A tyrosine flanked by an aspartate and several leucines marks the binding site on the target, a histidine-containing phosphotransfer protein from Cucurbitaceae. The binder is a 63-residue helical minibinder. All structures and binding effects here are computed, and none is measured.

Target sequence: MALSILKGLLQDYVQSLIEERIVNERFSQILTKFEEPDCVQLINIYLRDVESILSELSITVDSLDLDFSKLSLLADKIEKKSTRIGAQHMKLAATRLIEACDKEDQKIVSQDFNWMKHEFTITQNKFQPVIQMEQRILRVMSKPKYT

Starting binder: QKEEDKKIAEELSEEEQEELEELIKKFKKFKKYFKKNGAKGSPDFAAILLIFFEAAYKIIISQ

Folding the sequences together gives this model.
Amino acid sequence: MALSILKGLLQDYVQSLIEERIVNERFSQILTKFEEPDCVQLINIYLRDVESILSELSITVDSLDLDFSKLSLLADKIEKKSTRIGAQHMKLAATRLIEACDKEDQKIVSQDFNWMKHEFTITQNKFQPVIQMEQRILRVMSKPKYT
Amino acid sequence: QKEEDKKIAEELSEEEQEELEELIKKFKKFKKYFKKNGAKGSPDFAAILLIFFEAAYKIIISQ
Repeated sequence: MALSILKGLLQDYVQSLIEERIVNERFSQILTKFEEPDCVQLINIYLRDVESILSELSITVDSLDLDFSKLSLLADKIEKKSTRIGAQHMKLAATRLIEACDKEDQKIVSQDFNWMKHEFTITQNKFQPVIQMEQRILRVMSKPKYT
Repeated sequence: QKEEDKKIAEELSEEEQEELEELIKKFKKFKKYFKKNGAKGSPDFAAILLIFFEAAYKIIISQ
């Protein structure tokens, strides 16, 4: 059936993201469990929320008097959100930043924050095709049959 | 199931079904090529997959 072809291509793409370790199998389970509009919403909410936390981290990292506790709290929020959706590279980047904050090493904190920003750009770019494919599938499912 | 399901099954022409089957055959060959050659020296898997996805989508949505 035509719909199963589109869903199969989406699964092939998601499998490629798992092989790159951008996501883990939790991400695939979410896409299987939830309907297309809910999957799009979950991904968009994740990307928006992490982007907002990264903006707050950027302000905090640029402070002359680094607040390692605040940095660790913000990174912990990203780690938990990333674990929940299965964003593996983002989870690892956040964990690394938390560890740097615990050591109170300003140079490593700065390096790990820059790495996390890099990983977020990659993750965001890799998630956009998932959103597009889910929206296409939804449109096929919603296509009117009579006039 | 309703007349809508029968209508969906009837909306794809024999020509459109054949076009979809040809697309899937080509994509299967591409997947084999990608696995055989890995990422080195091959096109970006994601970019090509999206081309196949959009082509299939256009056939399905256009009637």

That tyrosine is the target's Y13. The site spans the target's N-terminal helix and a helix near its C terminus, with the binder's helix 3 lying across both and its helix 2 along the former. The starting design is the first running best, and each mutant is built from the running best of the moment.

I8Q changes a helix 1 isoleucine that only grazes target M1 and K145. Computationally, the mutant binds comparably to the running best and is not kept. The glutamine just brushes target K143, so one marginal contact seems to replace another.

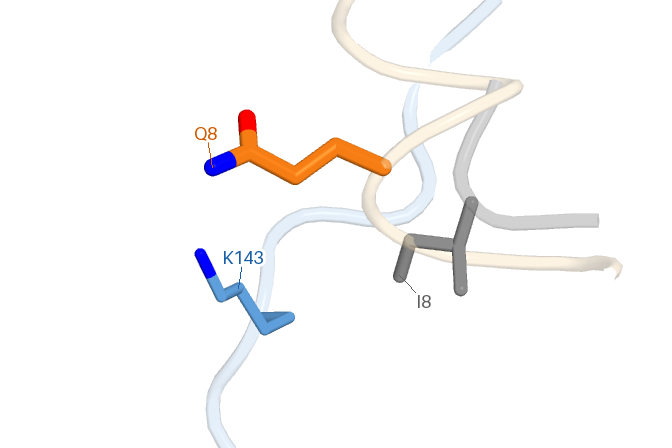
I8Q beside target K143, with the old side chain gray, the new one orange and target residues blue. Throughout, dashed lines are the polar contacts of just the one model drawn; a bond that most other predictions lack is treated as absent in the text.

L49M alters a helix 3 leucine that rests on target L9, D12 and Y13. The variant is predicted to be the weaker binder and is dropped. Methionine reaches the same residues, so the contacts do not explain the loss, though a flexible, unbranched chain may cost more to hold in place.

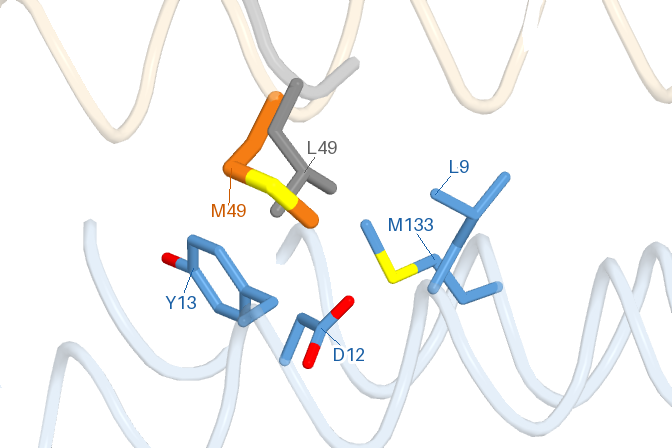
L49M with target L9, D12, Y13 and M133.

E3F replaces a helix 1 glutamate with no lasting target contact. In the model, it leaves the interaction alone and is not kept. The phenylalanine finds no partner either, and presumably has nothing to bury itself against.

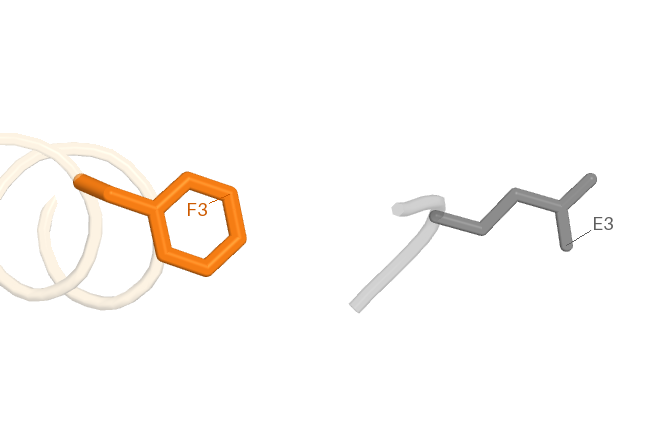
E3F, with no target residue near enough to draw.

E11D/L20Y/K31N spans helices 1 and 2. Binder E11 skims target K143 and K145, L20 lies against target I5, and K31 forms a salt bridge with target D12. The set leaves a weaker predicted binder and is dropped. D11 pairs with target K145 and Y20 still meets I5, but N31 loses D12. The missing salt bridge is a plausible cause, though no mutation is tested alone.

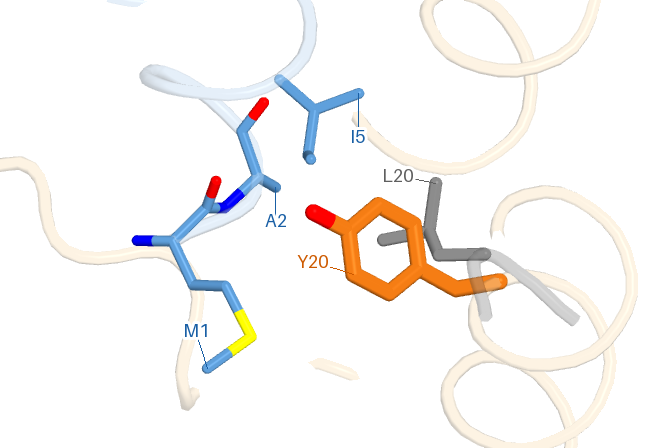
L20Y with target M1, A2 and I5.

F53L changes the helix 3 phenylalanine seated among target L6, L9, M133 and R136. Computationally, the mutant binds far less favorably than the running best and is discarded. The pose shifts, and both L53 and the binder's Y57 lose target L6. Leucine is probably too small to bridge the two target helices as the ring does.

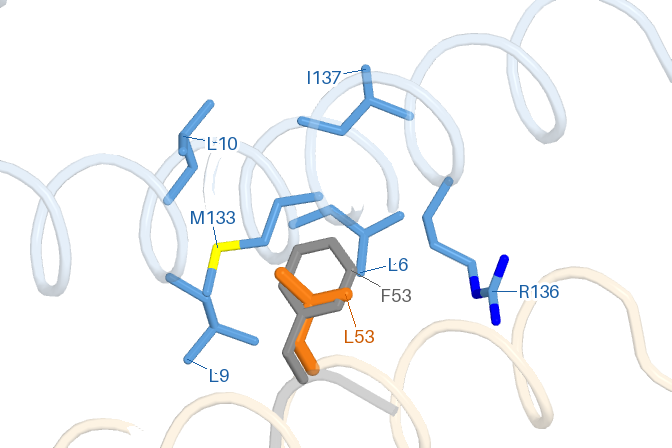
F53L among target L6, L9, L10, M133, R136 and I137.

E54A removes a helix 3 glutamate that hydrogen-bonds to target Q132 and pairs with R136. The variant is modelled as neither stronger nor weaker and is not kept. Alanine hardly reaches R136, while binder L50 gains target Y13 and F53 gains I137. Either these gains compensate, or the polar bonds are worth little once competition from water is counted.

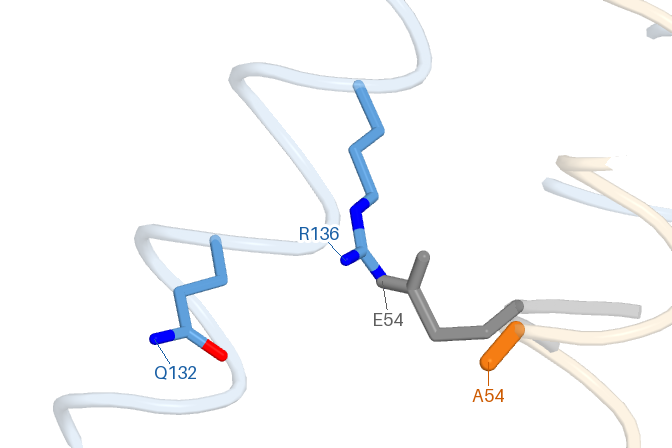
E54A with target Q132 and R136.

E4L replaces a helix 1 glutamate that only brushes target K145. The prediction is that it strengthens the interaction, and it becomes the running best. Leucine settles against target L3, M141 and Y146, and the neighboring binder D5 gains hydrogen bonds to the backbone of target A2 and L3. A nonpolar side chain likely suits this greasy patch, where the target's two ends meet, and anchors helix 1.

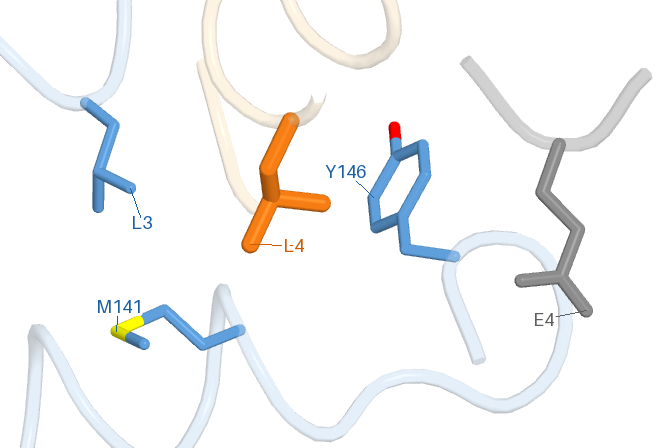
E4L with target L3, M141 and Y146.

F27Y adds a hydroxyl to a helix 2 ring that leans on target L9. It leaves an equally good predicted binder and is not kept. Tyrosine retains L9 and hydrogen-bonds to target D12, a bond that may only repay the water it displaces.

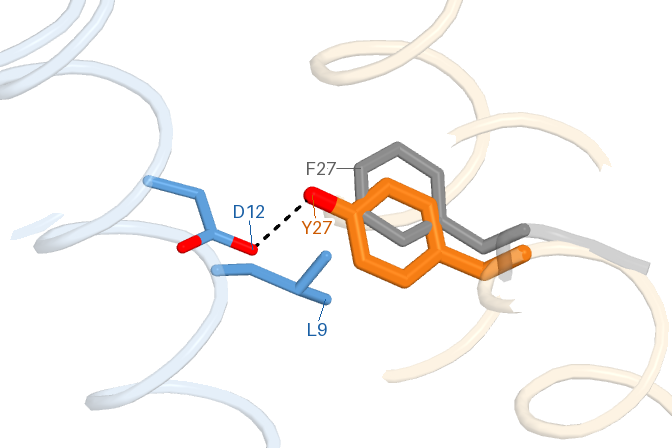
F27Y with target L9 and D12.

K31Y/L49T/Y57S alters the binder lysine paired with target D12, the leucine on target L9, D12 and Y13, and the helix 3 tyrosine covering target L6, R136 and V140. Computed binding is far less favorable, and the mutant is discarded. Y31 touches D12 without a salt bridge, T49 loses D12, and S57 hydrogen-bonds to R136 but gives up V140. Lost charge pairing and reduced nonpolar cover could both contribute.

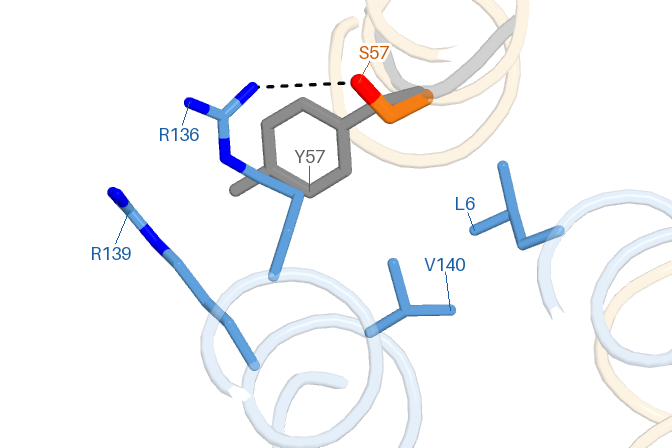
Y57S with target L6, R136, R139 and V140.

D5N/E11A/A46I combines mutations in helices 1 and 3. Binder D5 hydrogen-bonds to the backbone of target A2, L3 and S4, E11 engages target K145 and Y146, and A46 sits on target Y13. The variant is predicted to be much the weaker binder and is dropped. I46 stays on Y13, but N5 and A11 lose their hold. Aspartate suits the free backbone NH groups at the start of a helix, so removing its charge may loosen helix 1, although the other mutations could share the blame.

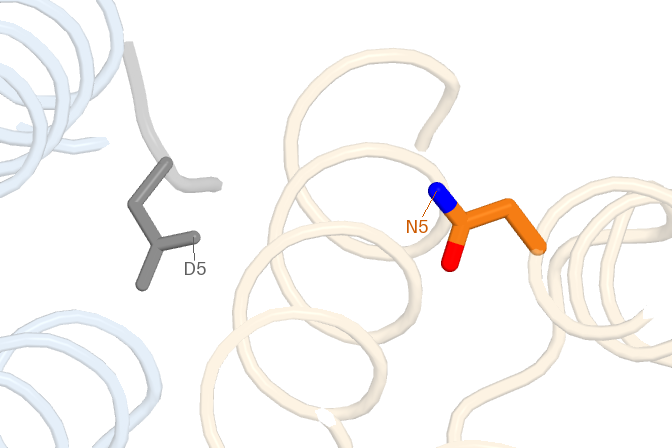
D5N, with no target residue close enough to show.

L49E puts an acid in place of the binder leucine on target L9, D12 and Y13. In the model, it weakens the interaction and is not kept. Glutamate hydrogen-bonds to target S16 but gives up L9 and Y13. It likely pays both for lost nonpolar contact and for sitting beside the negative D12.

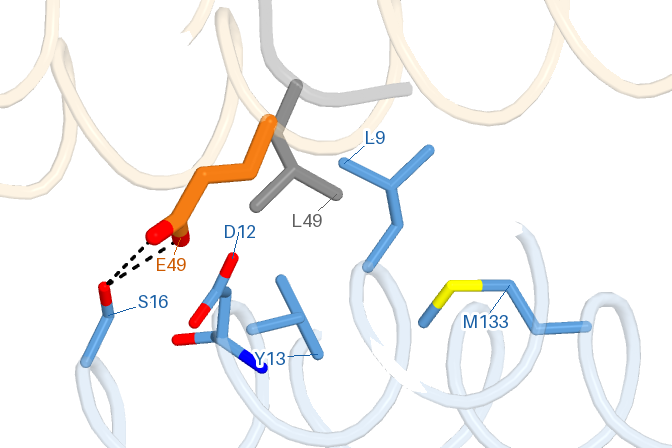
L49E with target L9, D12, Y13, S16 and M133.

K7R/E11V/F53R changes binder K7, which grazes target Y146, E11, which engages K145 and Y146, and the F53 ring between the target helices. The set leaves a far weaker predicted binder and is discarded. No reliable pose emerges, so new contacts cannot be described. A positive charge in the nonpolar pocket beside target R136 is a reasonable suspect, but its effect is not isolated.

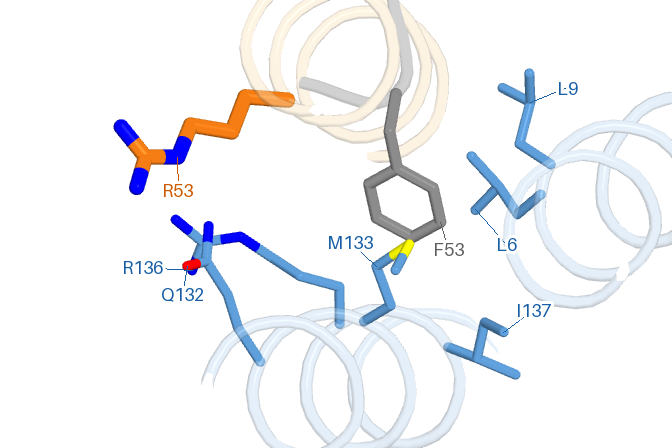
F53R laid onto the earlier pose, with target L6, L9, Q132, M133, R136 and I137.

K40L replaces a binder loop lysine that skims target Q15, S16 and E19. Computationally, the mutant binds more favorably and becomes the running best, carrying E4L/K40L. Leucine itself only grazes S16 and E19, while binder L50 gains target Y13 and D5 gains M1. Its own contacts do not explain the gain, which may reflect a subtle reseating of the binder.

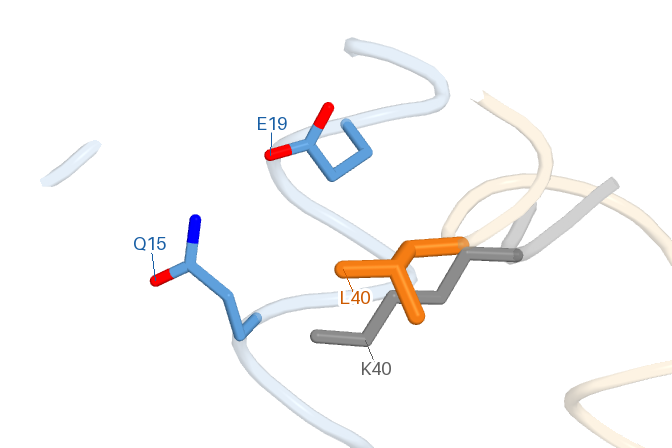
K40L near target Q15 and E19.

L49W brings a bulky ring to the position where leucine meets target L9, D12 and Y13. The variant is modelled as much the weaker binder and is dropped. Tryptophan keeps those partners, adds target M133 and hydrogen-bonds to the L9 backbone. Meanwhile binder L4 loses target M141, and D5 loses its backbone bonds to target A2 and L3. The ring may wedge the binder out of position, at a cost to distant contacts.

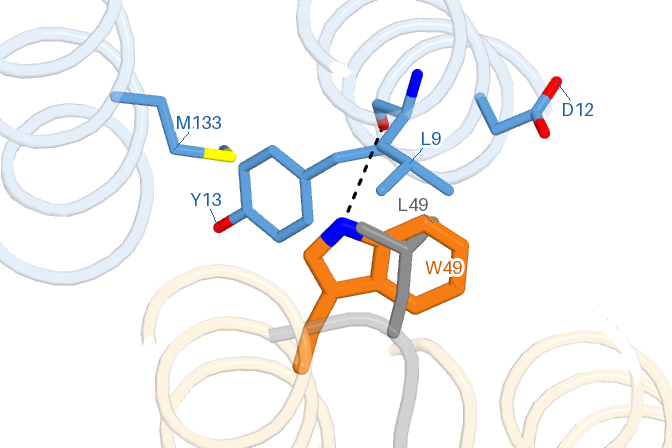
L49W with target L9, D12, Y13 and M133.

F53V shrinks the binder ring that now touches target L6, L9, M133, R136 and I137. It is predicted to weaken the interaction greatly and is discarded. Valine retains only L9 and M133. As with leucine, a smaller side chain apparently underfills the pocket, however hydrophobic it is.

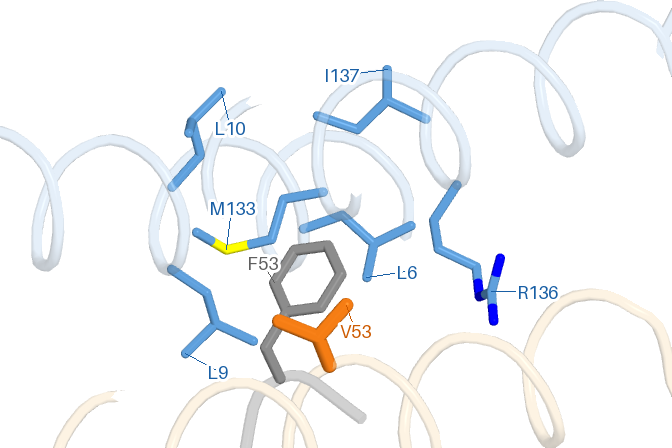
F53V among target L6, L9, L10, M133, R136 and I137.

Q63N shortens the binder's last residue, which makes backbone hydrogen bonds with target K143 and K145. It leaves an equally good computed binder and is not kept. Both bonds persist, presumably because they depend little on side-chain length.

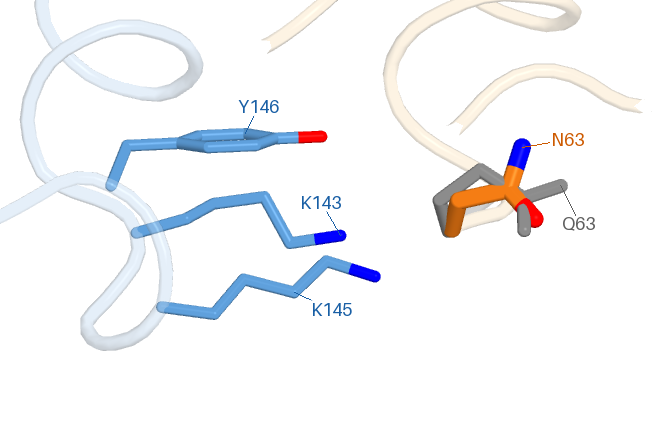
Q63N with target K143, K145 and Y146.

F27Y returns, now on the E4L/K40L background, where the phenylalanine still leans on target L9. Computationally, it binds comparably to the running best and is not kept. The hydroxyl again reaches target D12, reinforcing the inference that this bond brings little net benefit.

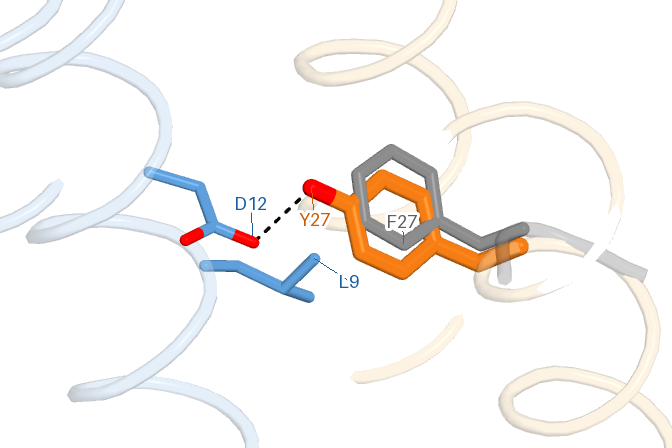
F27Y on the E4L/K40L background, with target L9 and D12.

A46Q/L49I/I61D runs along helix 3. Binder A46 sits on target Y13, L49 on target L9, D12 and Y13, and I61 against target R139, V140 and K143. The variant is predicted to be the stronger binder, and all three mutations enter the running best. Q46 keeps Y13 and hydrogen-bonds to target S16, E20 and K126, while I49 preserves the leucine's contacts. D61 gives up V140 but forms salt bridges with R139 and K143. Matching the polar rims at both ends of the helix probably helps, though no single mutation can take the credit.

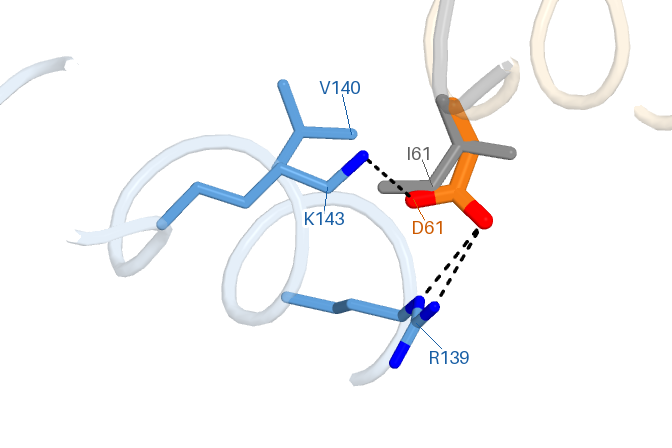
I61D with target R139, V140 and K143.

A9D changes a helix 1 alanine that only brushes target M1 and A2. In the model, it leaves binding about the same and is not kept. Aspartate hydrogen-bonds to the backbone of both residues, but binder D5 loses its side-chain contacts with target S4, so gains and losses may cancel.

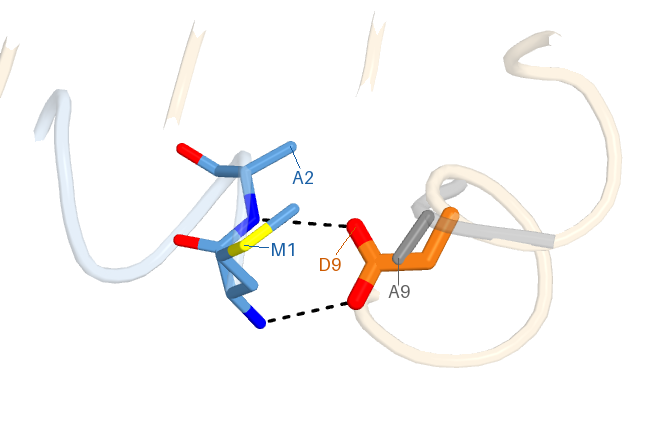
A9D with target M1 and A2.

The best design overall carries E4L/K40L/A46Q/L49I/I61D. It is predicted to bind far better than the start, and its interface is modelled with confidence.

Final binder: QKELDKKIAEELSEEEQEELEELIKKFKKFKKYFKKNGALGSPDFQAIILIFFEAAYKIIDSQ

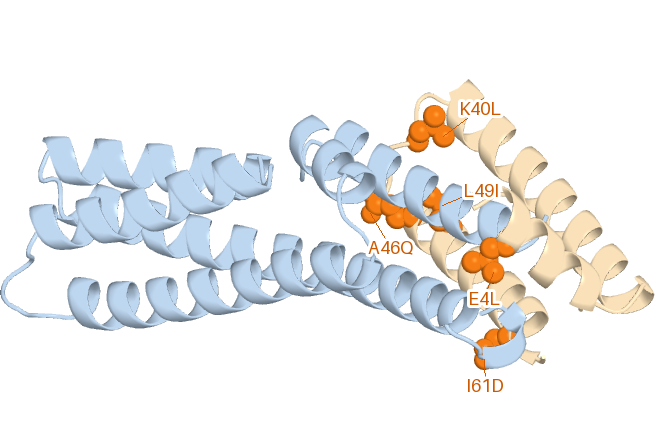
The final complex, with the target pale blue, the binder pale orange and side chains that differ from the start as orange spheres.

Against this target, the predictions favor a snug nonpolar center. Binder position 53 wants the phenylalanine ring among target L6, L9, M133, R136 and I137, and position 49 wants a medium, branched aliphatic residue on target L9 and Y13. Binder L50, Y57 and I60 extend this surface, while L20, I24 and F27 cover target I5 and L9. A leucine at binder position 4 adds a separate anchor on target L3, M141 and Y146, and leucine is also favored over lysine at loop position 40, for less clear reasons.

At the rims, the predictions favor complementary polar groups, though the evidence comes from combined mutations. These are binder D5 at the start of the target's first helix, K31 opposite target D12, Q46 near target S16, E20 and K126, and D61 beside target R139 and K143. The substitutions tried at binder positions 3, 8, 9, 27, 54 and 63 make little predicted difference, even where they add hydrogen bonds. What the models disfavor most clearly is a smaller side chain at binder position 53, or a flexible, acidic or oversized one at 49.